# Nanobody swaps against an HD-GYP domain-containing protein

The target was an HD-GYP domain-containing protein from Chloroflexota.

Target sequence, possibly a single domain of the protein: MDTEFPATFDAMLANLTHALDGRDGSGANHGANVAELTVHLARALGIPESELIHYERGARLHDIGKVRVPETILLKPGSLTDQEFQIVRRHTTFGFEMLAPIELLRVAADIALAHHEHWDGSGYPRGLRGEAIPLPARVFAVVDVWDAVTSDRPYRGRWTRARAMEHIRALAGTQFDPKITRVFLEIIPDHFAME

Starting nanobody, numbered sequentially along the chain: QVQLQESGGGSVQAGGSLRLSCVASGSPLSKYVNDWYRQAPGKQRELVAGILIKGALTYGDFVKGRFTISRDNAKNTVYLQMDSLKPEDTAVYYCAAGLIGPSGVDGYYWGHGTQVTVSS

In silico complex, binder last:
């Protein structure tokens, strides 16, 4: 009973997140792509193998709170108003509320809540700064931006990998943890060379 | 919210030049990634040139040194100088401003586009 739940549970989560992919205009494989790269980065940072499943789950579930955000806002062509942005930002707190009651998903809840916090304290929802941001959320934040800019969107083509790397490098120390960013930039060429 | 207005499109013979302008209002362009995209009929929008947050310039591979992006912060305007134009450059050109903190929050503000037509 106790060892059966994690495997069945992860299969259910993968199916749910796959069904939710693309609700916000992201690609159909967004959850799987960010999960794979997040685990790769976490491993490169020295996170123990026994903990990587929590990073995988968090990456897959980071945007689950978007089920509570209206599609008319999520898929709106063009610019969001400030009020609409405030509604979208709530996906972080909605995701936390959905995941936090589930013990196996405590790390995922931290990622959902904090993945838009910025290293310099300019992020949301709490304005956490530096190491006050949970480590899994700091790791995922870099991957989230990478996937967003390297994926096609309904209204723009994807960036080149070189442009994405330069963009992420420029955000070290402001949006991103500078140490995590350095490791990410070291591993990303090898990650995609193996494809 | 930032609002964008392109100008400078038109028709030109192959080998000619055009300069596109994109004037922004409502917010300083320096807060954003500043891009030019283009879209030919039946194709996806593709990146032509961009200015990243800290000023780094990027160009699409097809540009091959023919185009130059620049920004004048005092006029809140981004430019695309297009030289040695080819018929393949015929497209609608769009100015775009991407929100700071591109964590995947989709904050690209788009202009209405300006037509560039290059005849043989």
């Amino acid at each position: 009973m106790d060892t059966e739940f994690p495997a069945t549970f992860d299969a259910m989560l993968a199916n749910l997140t796959h069904a939710l992919d693309g609700r916000d205009g992201s690609g159909a494989n967004h959850g799987a792509n960010v999960a794979e790269l997040t685990v790769h980065l976490a491993r490169a940072l020295g996170i123990p193998e026994s903990e990587l499943i929590h990073y995988e789950r968090g990456a897959r579930l980071h945007d689950i709170g978007k089920v509570r955000v209206p599609e008319t806002i999520l898929l709106k062509p063009g610019s969001l108003t400030d009020q609409e942005f405030q509604i979208v930002r709530r996906h972080t707190t909605f995701g936390f509320e959905m995941l936090a009651p589930i013990e196996l998903l405590r790390v995922a809840a931290d990622i959902a809540l904090a993945h838009h916090e910025h290293w310099d304290g300019s992020g949301y929802p709490r304005g956490l700064r530096g190491e006050a941001i949970p480590l899994p959320a700091r790791v995922f934040a870099v991957v989230d931006v990478w996937d967003a800019v390297t994926s096609d969107r309904p209204y723009r083509g994807r960036w080149t990998r070189a442009r994405a790397m330069e963009h992420i490098r420029a955000l070290a120390g402001t949006q991103f943890d500078p140490k995590i960013t350095r490791v990410f930039l070291e591993i990303i060429p090898d990650h995609f060379a193996m494809e | 919210q930032v609002q964008l207005q392109e100008s400078g499109g038109g028709s030109v013979q192959a080998g000619g030049s055009l300069r596109l302008s994109c004037v922004a209002s409502g917010s300083p362009l320096s807060k954003y990634v500043n891009d030019w995209y283009r879209q030919a009929p039946g194709k996806q929008r593709e990146l032509v040139a961009g200015i990243l947050i800290k000023g780094a310039l990027t160009y699409g591979d097809f540009v091959k040194g023919r185009f130059t992006i620049s920004r004048d912060n005092a006029k809140n305007t981004v430019y695309l100088q297009m030289d040695s134009l080819k018929p393949e450059d015929t497209a609608v050109y769009y100015c775009a401003a991407g929100l700071i903190g591109p964590s995947g929050v989709d904050g690209y503000y788009w202009g209405h586009g300006t037509q560039v037509t290059v005849s043989s």

All structures and binding outcomes here were computed predictions, and none was measured in an experiment.

## Round 1: D35N

Predicted binding to the target after D35N was greatly reduced. In the binder's CDR1, D35 had formed a salt bridge with target R163, and with asparagine there the nanobody could not be placed reliably. Asparagine is about the size of aspartate but neutral, which suggests that the negative charge was what mattered. The starting design remained the running best.

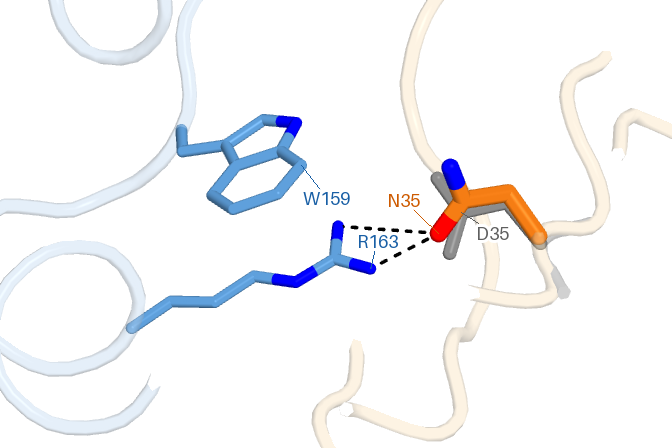
The D35N swap, with the old side chain in gray, the new one in orange, and target W159 and R163 in blue. Only one of the repeated predictions is pictured each time, with dashes for its possible hydrogen bonds; the text goes by what most predictions agree on, which may be fewer bonds.

## Round 2: T58K

With T58K, the binder was predicted to hold the target far less firmly. T58, in the binder's CDR2, had rested against target R163 and hydrogen-bonded to it, whereas the variant had no dependable binding pose. Lysine removed the hydroxyl and brought a long, positive side chain near an arginine, so repulsion or crowding may have contributed. The swap was dropped.

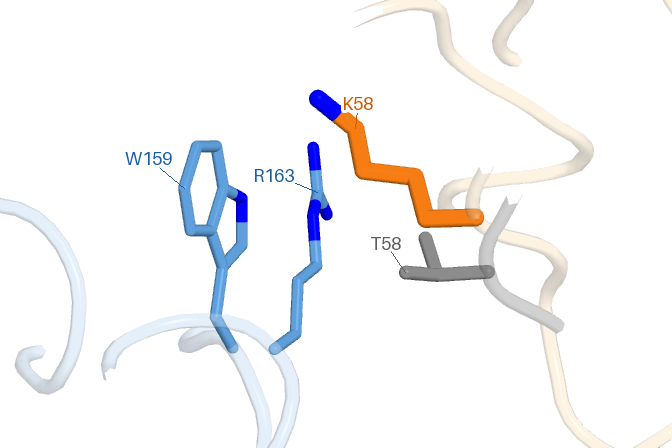
The T58K swap beside target W159 and R163.

## Round 3: G50A and V105Y

Applied to the running best, G50A and V105Y disfavored binding in the model. Binder G50 in CDR2 had only grazed target R163, and binder V105 in CDR3 had only grazed target F85. Both swaps added bulk, and the position of the nanobody became uncertain. Neither could be blamed separately, and neither was kept.

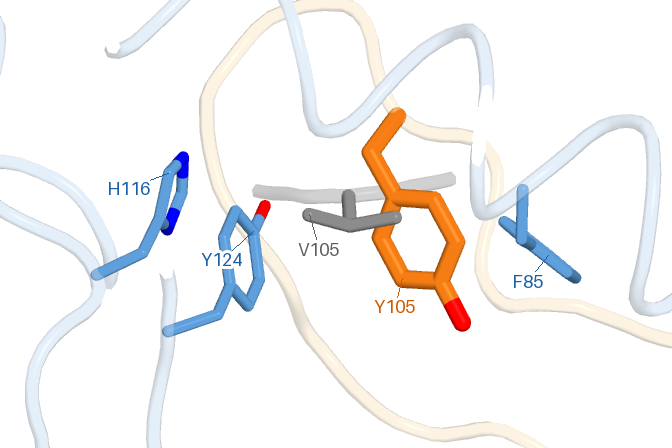
The V105Y swap with target F85, H116 and Y124.

## Round 4: I100W and G104R

Computed binding improved after I100W and G104R, both in the binder's CDR3. I100 had made no lasting contact, while the new tryptophan brushed target V145, H167 and Q175. Binder G104 had lightly touched target A148 and R153, but the arginine found no consistent partner.

In the binder's framework, Q44 gained a hydrogen bond to the backbone of target R153, and R45 settled against target Y155. Binder L52 lost its packing with target R163, as did binder Y108 with target R156. The faint contacts at the swapped positions did not explain the gain, and neither swap was tested alone. Both were carried into the new running best.

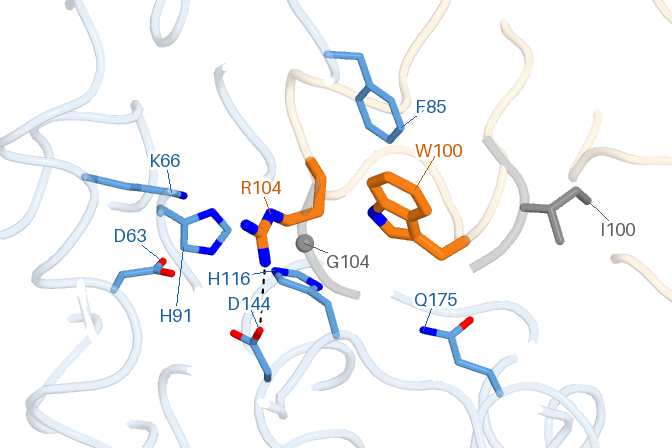
The I100W and G104R swaps, with target residues including F85, H116, D144 and Q175.

## Round 5: D106M

With D106M, the modelled binder held the target much less firmly. D106, in the binder's CDR3, had made glancing contact with target F85 and Y124, and methionine made no stable contact at all. The nanobody shifted, and its Q44 came away from target R156 and G157, although its Y108 gained a hydrogen bond to target W159.

Exchanging a short, charged side chain for a longer hydrophobic one may have changed how the loop sat. The swap was not kept.

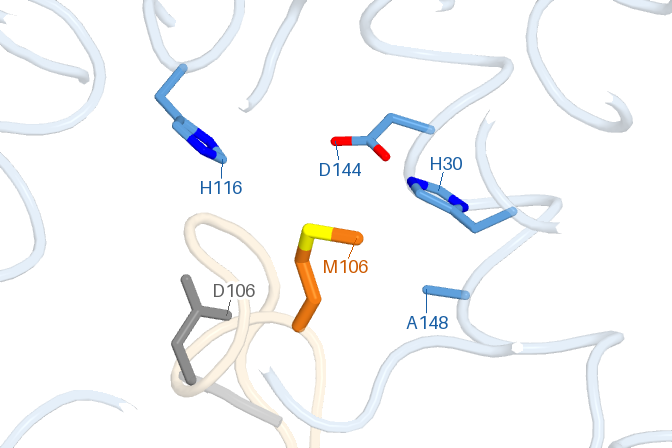
The D106M swap near target H30, H116, D144 and A148, with the old binder laid onto the new pose.

## Round 6: G50T

Applied to the running best, G50T strongly disfavored predicted binding. The binder's glycine had been just within reach of target R163, and with threonine no trustworthy pose emerged. Glycine fits spaces and backbone shapes that a branched side chain cannot, so either constraint could have been responsible. That reading also fitted the earlier loss with the pair containing G50A. Glycine stayed.

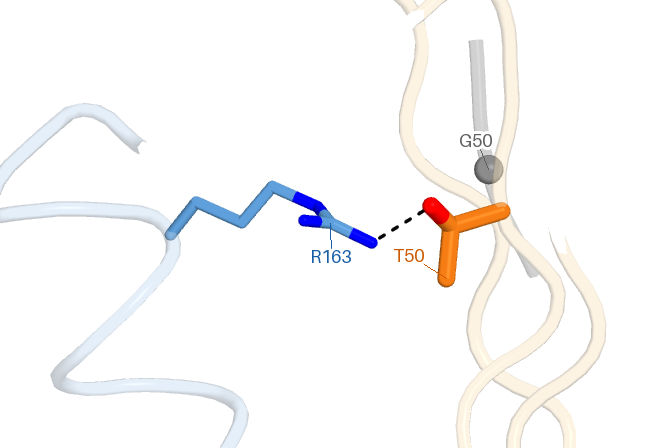
The G50T swap next to target R163.

## Round 7: P102R

Predicted binding after P102R was essentially unchanged. In the binder's CDR3, P102 had lain against target R156 and W159, whereas arginine only skimmed target H116. Meanwhile, binder W100 gained a backbone hydrogen bond to target Q175, and binder Y108 returned to target R156. Those gains may have offset the lost proline packing. The running best was left as it was.

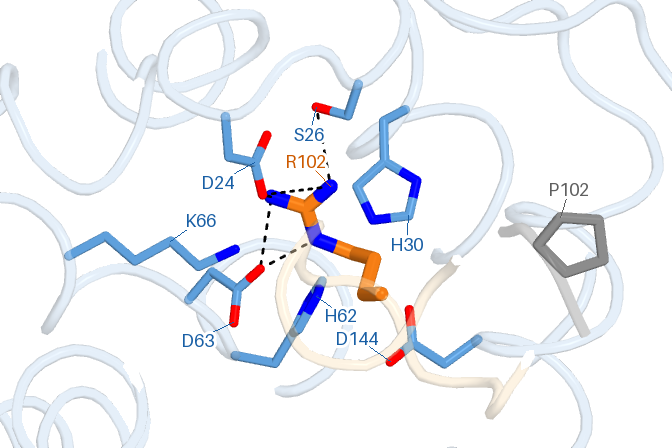
The P102R swap among target residues including H62, D63, K66 and D144, with the old binder laid onto the new pose.

## Round 8: L52Q and Y108N

With L52Q and Y108N, the binder was expected to hold the target about as firmly as before. In the binder's CDR2, L52 had leaned on target E166 and H167. Glutamine kept the contact with target E166 and used its amide to hydrogen-bond to the backbone of target R163. Binder position 108, in CDR3, had no regular partner before or after.

Elsewhere, binder L99 gained a backbone hydrogen bond to target H167, while binder T58 lost its hydrogen bond to target R163. The exchange looked roughly even, and the pair was not adopted.

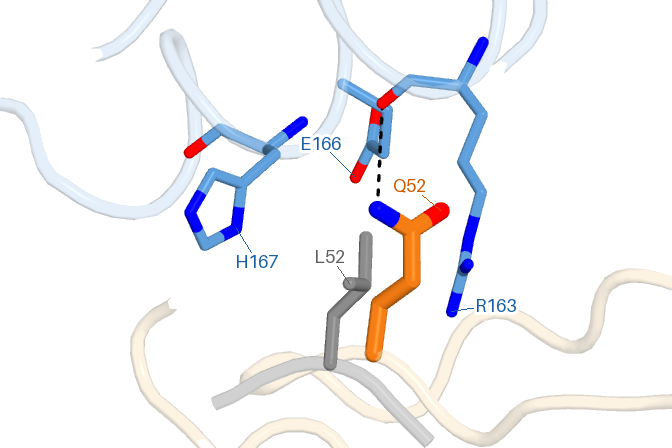
The L52Q swap with target R163, E166 and H167.

## Round 9: L52F

Applied to the running best, L52F heavily disfavored computed binding. Where the binder's leucine had fitted against target E166 and H167, phenylalanine left the complex without a reliable arrangement. Since a flexible glutamine had been tolerated in the previous pair, the rigid ring was plausibly too bulky for the space beside this target helix. Leucine was retained.

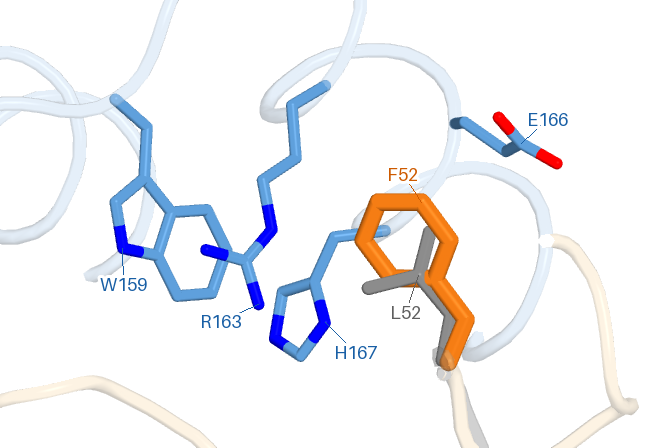
The L52F swap with target W159, R163, E166 and H167.

## Round 10: G50Q and P102L

Modelled binding fell sharply after G50Q and P102L. Binder G50 had sat at the edge of target R163, and binder P102 against target R156 and W159, but the variant could not be positioned with confidence. G50Q was the likelier cause, because threonine alone had been damaging at that position while position 102 had tolerated arginine. A contribution from P102L could not be excluded, and both were discarded.

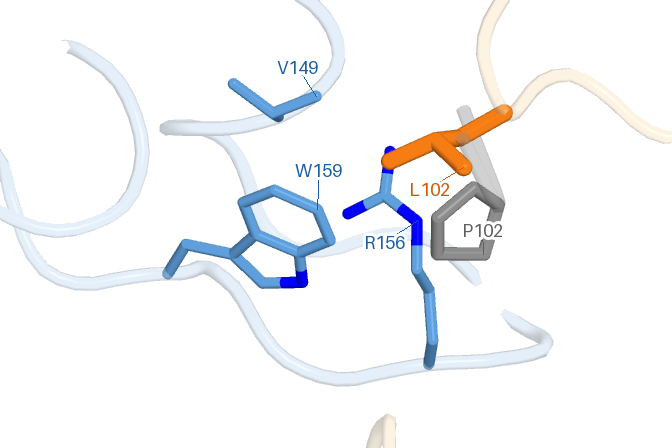
The P102L swap with target V149, R156 and W159.

## Round 11: V33P and S103W

With V33P and S103W, the binder held the target less firmly in the prediction. In the binder's CDR1, V33 had lightly touched target R163 and H167, and proline packed against target W159 and H167. In its CDR3, S103 had lacked a steady partner, and tryptophan reached target L74.

The pose moved, bringing binder L52 onto target R163 and binder L99 onto target V149 and H167. However, binder Y37 lost its hydrogen bond to target W159, and binder Q44 left target R156 and G157. The new hydrophobic packing apparently did not repay the disturbance to these framework contacts. The pair was dropped.

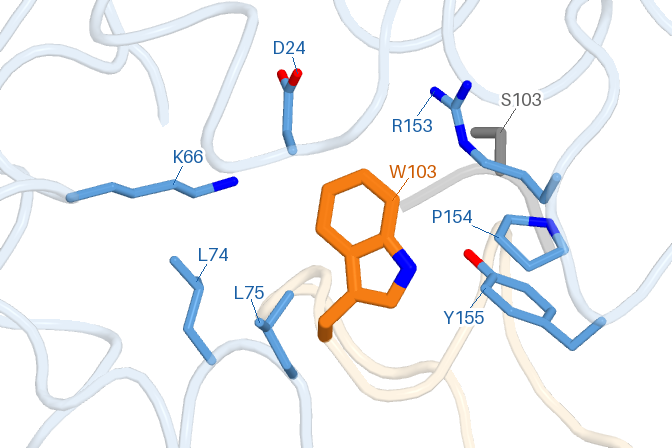
The S103W swap near target residues including L74, L75, R153 and Y155, with the old binder laid onto the new pose.

## Round 12: D35G and D106E

Applied to the running best, D35G and D106E strongly disfavored predicted binding. Glycine removed the binder carboxylate that had paired with target R163. Glutamate kept the charge at binder position 106, which had brushed target F85 and Y124, but lengthened the side chain. No convincing pose remained. The resemblance to D35N pointed to the missing salt bridge, though this round did not separate the swaps. Neither went forward.

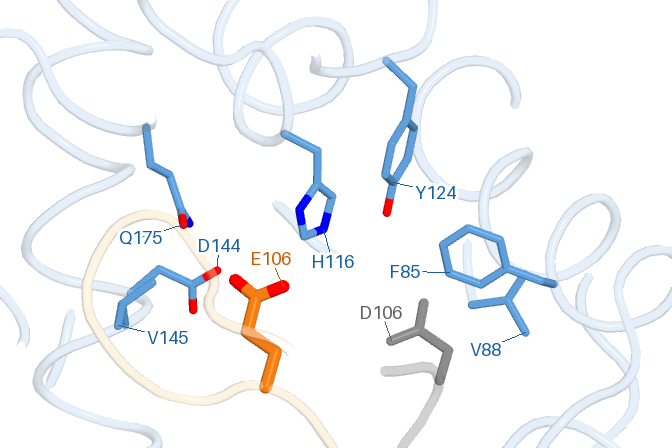
The D106E swap near target residues including F85, H116 and Y124, with the variant laid onto the earlier design's pose.

## Round 13: G50D and L52N

Computed binding after G50D and L52N was much reduced. These binder CDR2 positions had faced a target helix, with G50 grazing target R163 and L52 resting on target E166 and H167. The variant's placement was too uncertain to assign contacts. An aspartate near an arginine might seem attractive, but the result was consistent with position 50 having no room for a side chain. The shorter reach of asparagine, compared with the tolerated glutamine, may also have mattered. The running best stood.

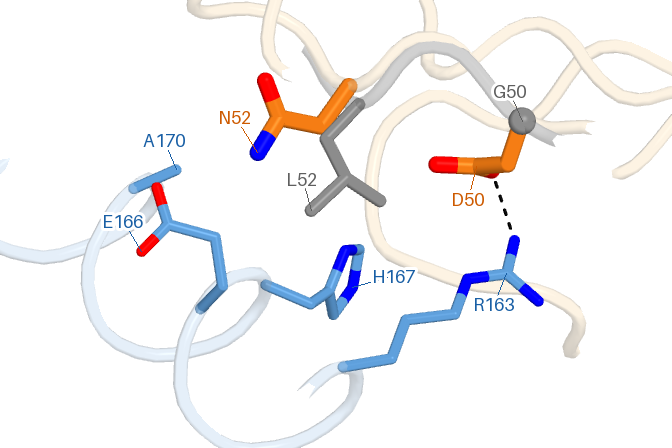
The L52N and G50D swaps with target R163, E166, H167 and A170.

## Round 14: T58E and V105W

With T58E and V105W, the binder's predicted hold on the target was far weaker. Glutamate at binder position 58 still lay against target R163, but it lost threonine's hydrogen bond and formed no salt bridge in return. Binder V105 had no persistent contact in the running best, whereas tryptophan nestled among target K66, L74, L80 and V88.

Binder Q44 also lost its hydrogen bond to the backbone of target R153 and its packing with target R156 and G157. Either a poor fit of glutamate or strain from the large ring could have outweighed the new contacts. Both swaps were set aside.

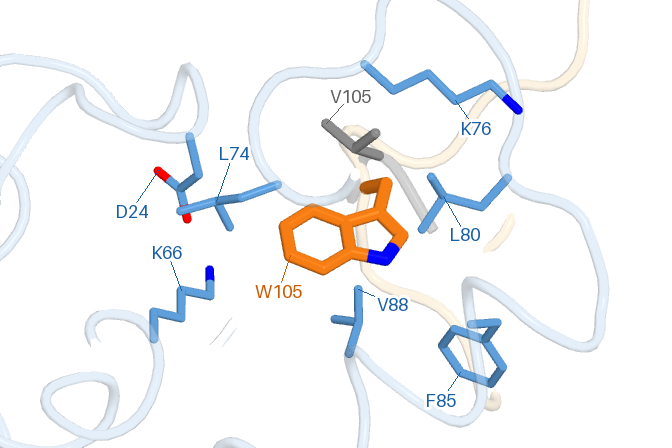
The V105W swap among target residues including K66, L74, L80, F85 and V88.

## Round 15: P102S

Applied to the running best, P102S favored binding in the model. The binder gave up proline's packing against target R156 and W159, and serine made only slight contact with target H116 and Y124. As the pose shifted, binder L52 met target R163, binder Y108 met target R156, and binder W100 made a backbone hydrogen bond to target Q175. Binder Q44 lost its packing with target G157.

Removing proline's backbone constraint may have let CDR3 settle differently. P102R had brought the same gains at binder W100 and Y108 without a net benefit, so serine's small size or lack of charge probably mattered too. P102S joined the running best.

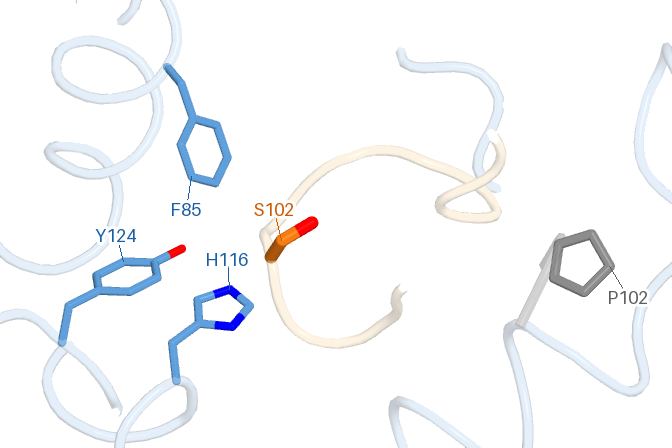
The P102S swap with target F85, H116 and Y124, with the old binder laid onto the new pose.

## Round 16: I53L and G101R

Predicted binding dropped steeply after I53L and G101R. In the binder's CDR2, I53 had skimmed target H167 and L171, and leucine sat more closely on target L171. In its CDR3, G101 had made a backbone hydrogen bond to target H116. Arginine instead formed a salt bridge with target D82, lay against target F85 and made a backbone hydrogen bond to target Y124.

Binder R45 lost its packing with target Y155, and binder W100 its backbone hydrogen bond to target Q175. The contacts did not readily explain so large a drop, although the loop may have needed glycine's flexibility. The pair was not kept.

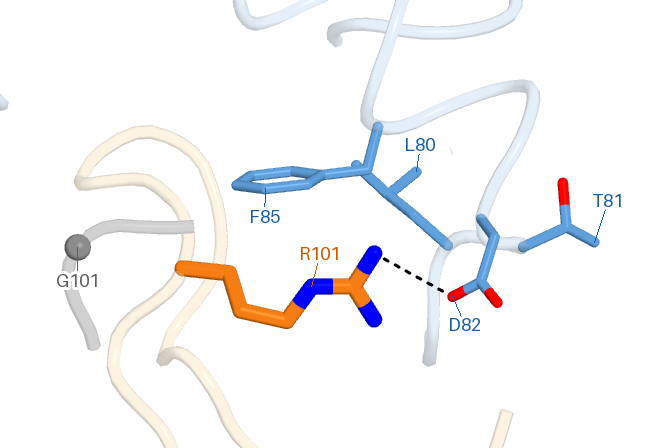
The G101R swap near target L80, T81, D82 and F85, with the old binder laid onto the new pose.

## Round 17: I53H and V105H

With I53H and V105H, the binder was predicted to hold the target more firmly. Binder H53 packed against target L171, which isoleucine had only brushed. Binder V105 had by now been resting on target D24, whereas histidine lay among target L74, L80, F85 and V88. A flat ring of moderate size plausibly suited that hydrophobic patch.

Binder W100 gained packing with target R156 and a backbone hydrogen bond to target H167, and binder S102 hydrogen-bonded to target D144. Binder V33 and L52 came off target W159, and binder R45 off target Y155. The benefit could not be assigned to either swap, and both entered the running best.

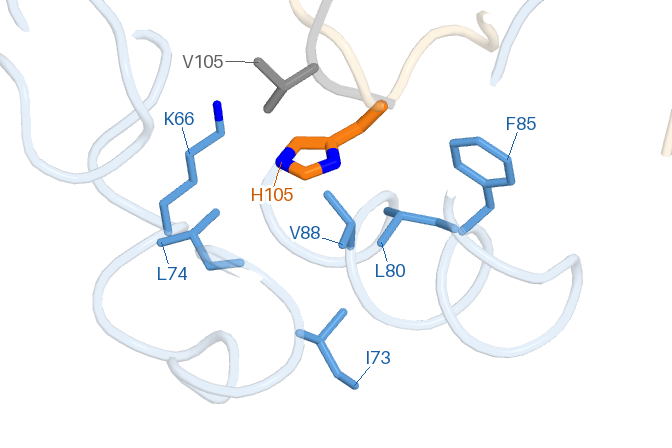
The V105H swap among target residues including L74, L80, F85 and V88, with the old binder laid onto the new pose.

## The design with I53H, I100W, P102S, G104R and V105H

The best design overall carried these five swaps. Its predicted binding was far better than that of the starting nanobody, and its interface was modelled with confidence.

Final sequence: QVQLQESGGGSVQAGGSLRLSCVASGSPLSKYVNDWYRQAPGKQRELVAGILHKGALTYGDFVKGRFTISRDNAKNTVYLQMDSLKPEDTAVYYCAAGLWGSSRHDGYYWGHGTQVTVSS

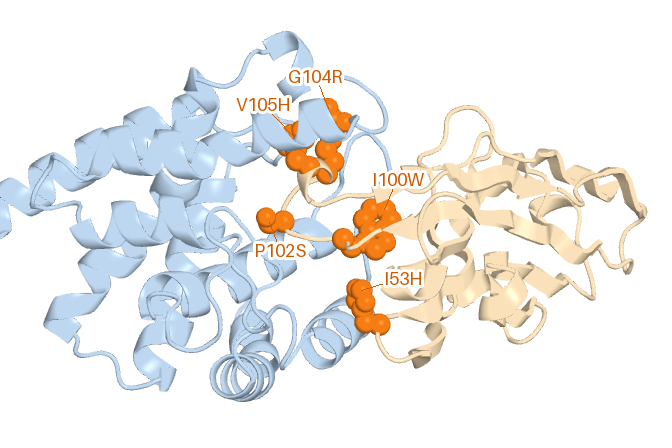
The whole final complex, with the target in pale blue, the binder in pale orange and the side chains that differ from the start as orange spheres.

## What this target wants from a binder

The predictions favored a close fit around target R163, with an acidic binder D35 for the salt bridge, a small hydroxyl-bearing T58 for the hydrogen bond, L47 for packing and glycine at position 50. Further along that helix, binder L52 met target E166 and H167, binder H53 met target L171, and binder K54 hydrogen-bonded to the backbone of target A170.

The framework also carried part of the favored interface. Binder Y37 hydrogen-bonded to target W159 and, with binder W110, laid an aromatic ring against target R156. Binder Q44 and R45 hydrogen-bonded to the target backbone at R153 and G157, respectively.

In CDR3, the favored binder placed a large aromatic W100 against target R156 and W159, a small polar S102 at target D144, and a compact H105 ring among target L74, L80, F85 and V88. Binder R104 ended up hydrogen-bonding to the backbone of target K76 and G78, binder D106 to target Y124, and the backbone of binder Y108 to target S79. Of the retained swaps, only P102S showed its benefit in isolation.

The predictions argued against removing the binder's charge at 35, adding a side chain at 50, or placing phenylalanine at 52, lysine at 58 or methionine at 106. Pairs containing S103W, V105W or G101R gained local contacts yet fared worse while existing ones were lost, so a new contact is best judged by its effect on the whole predicted interface.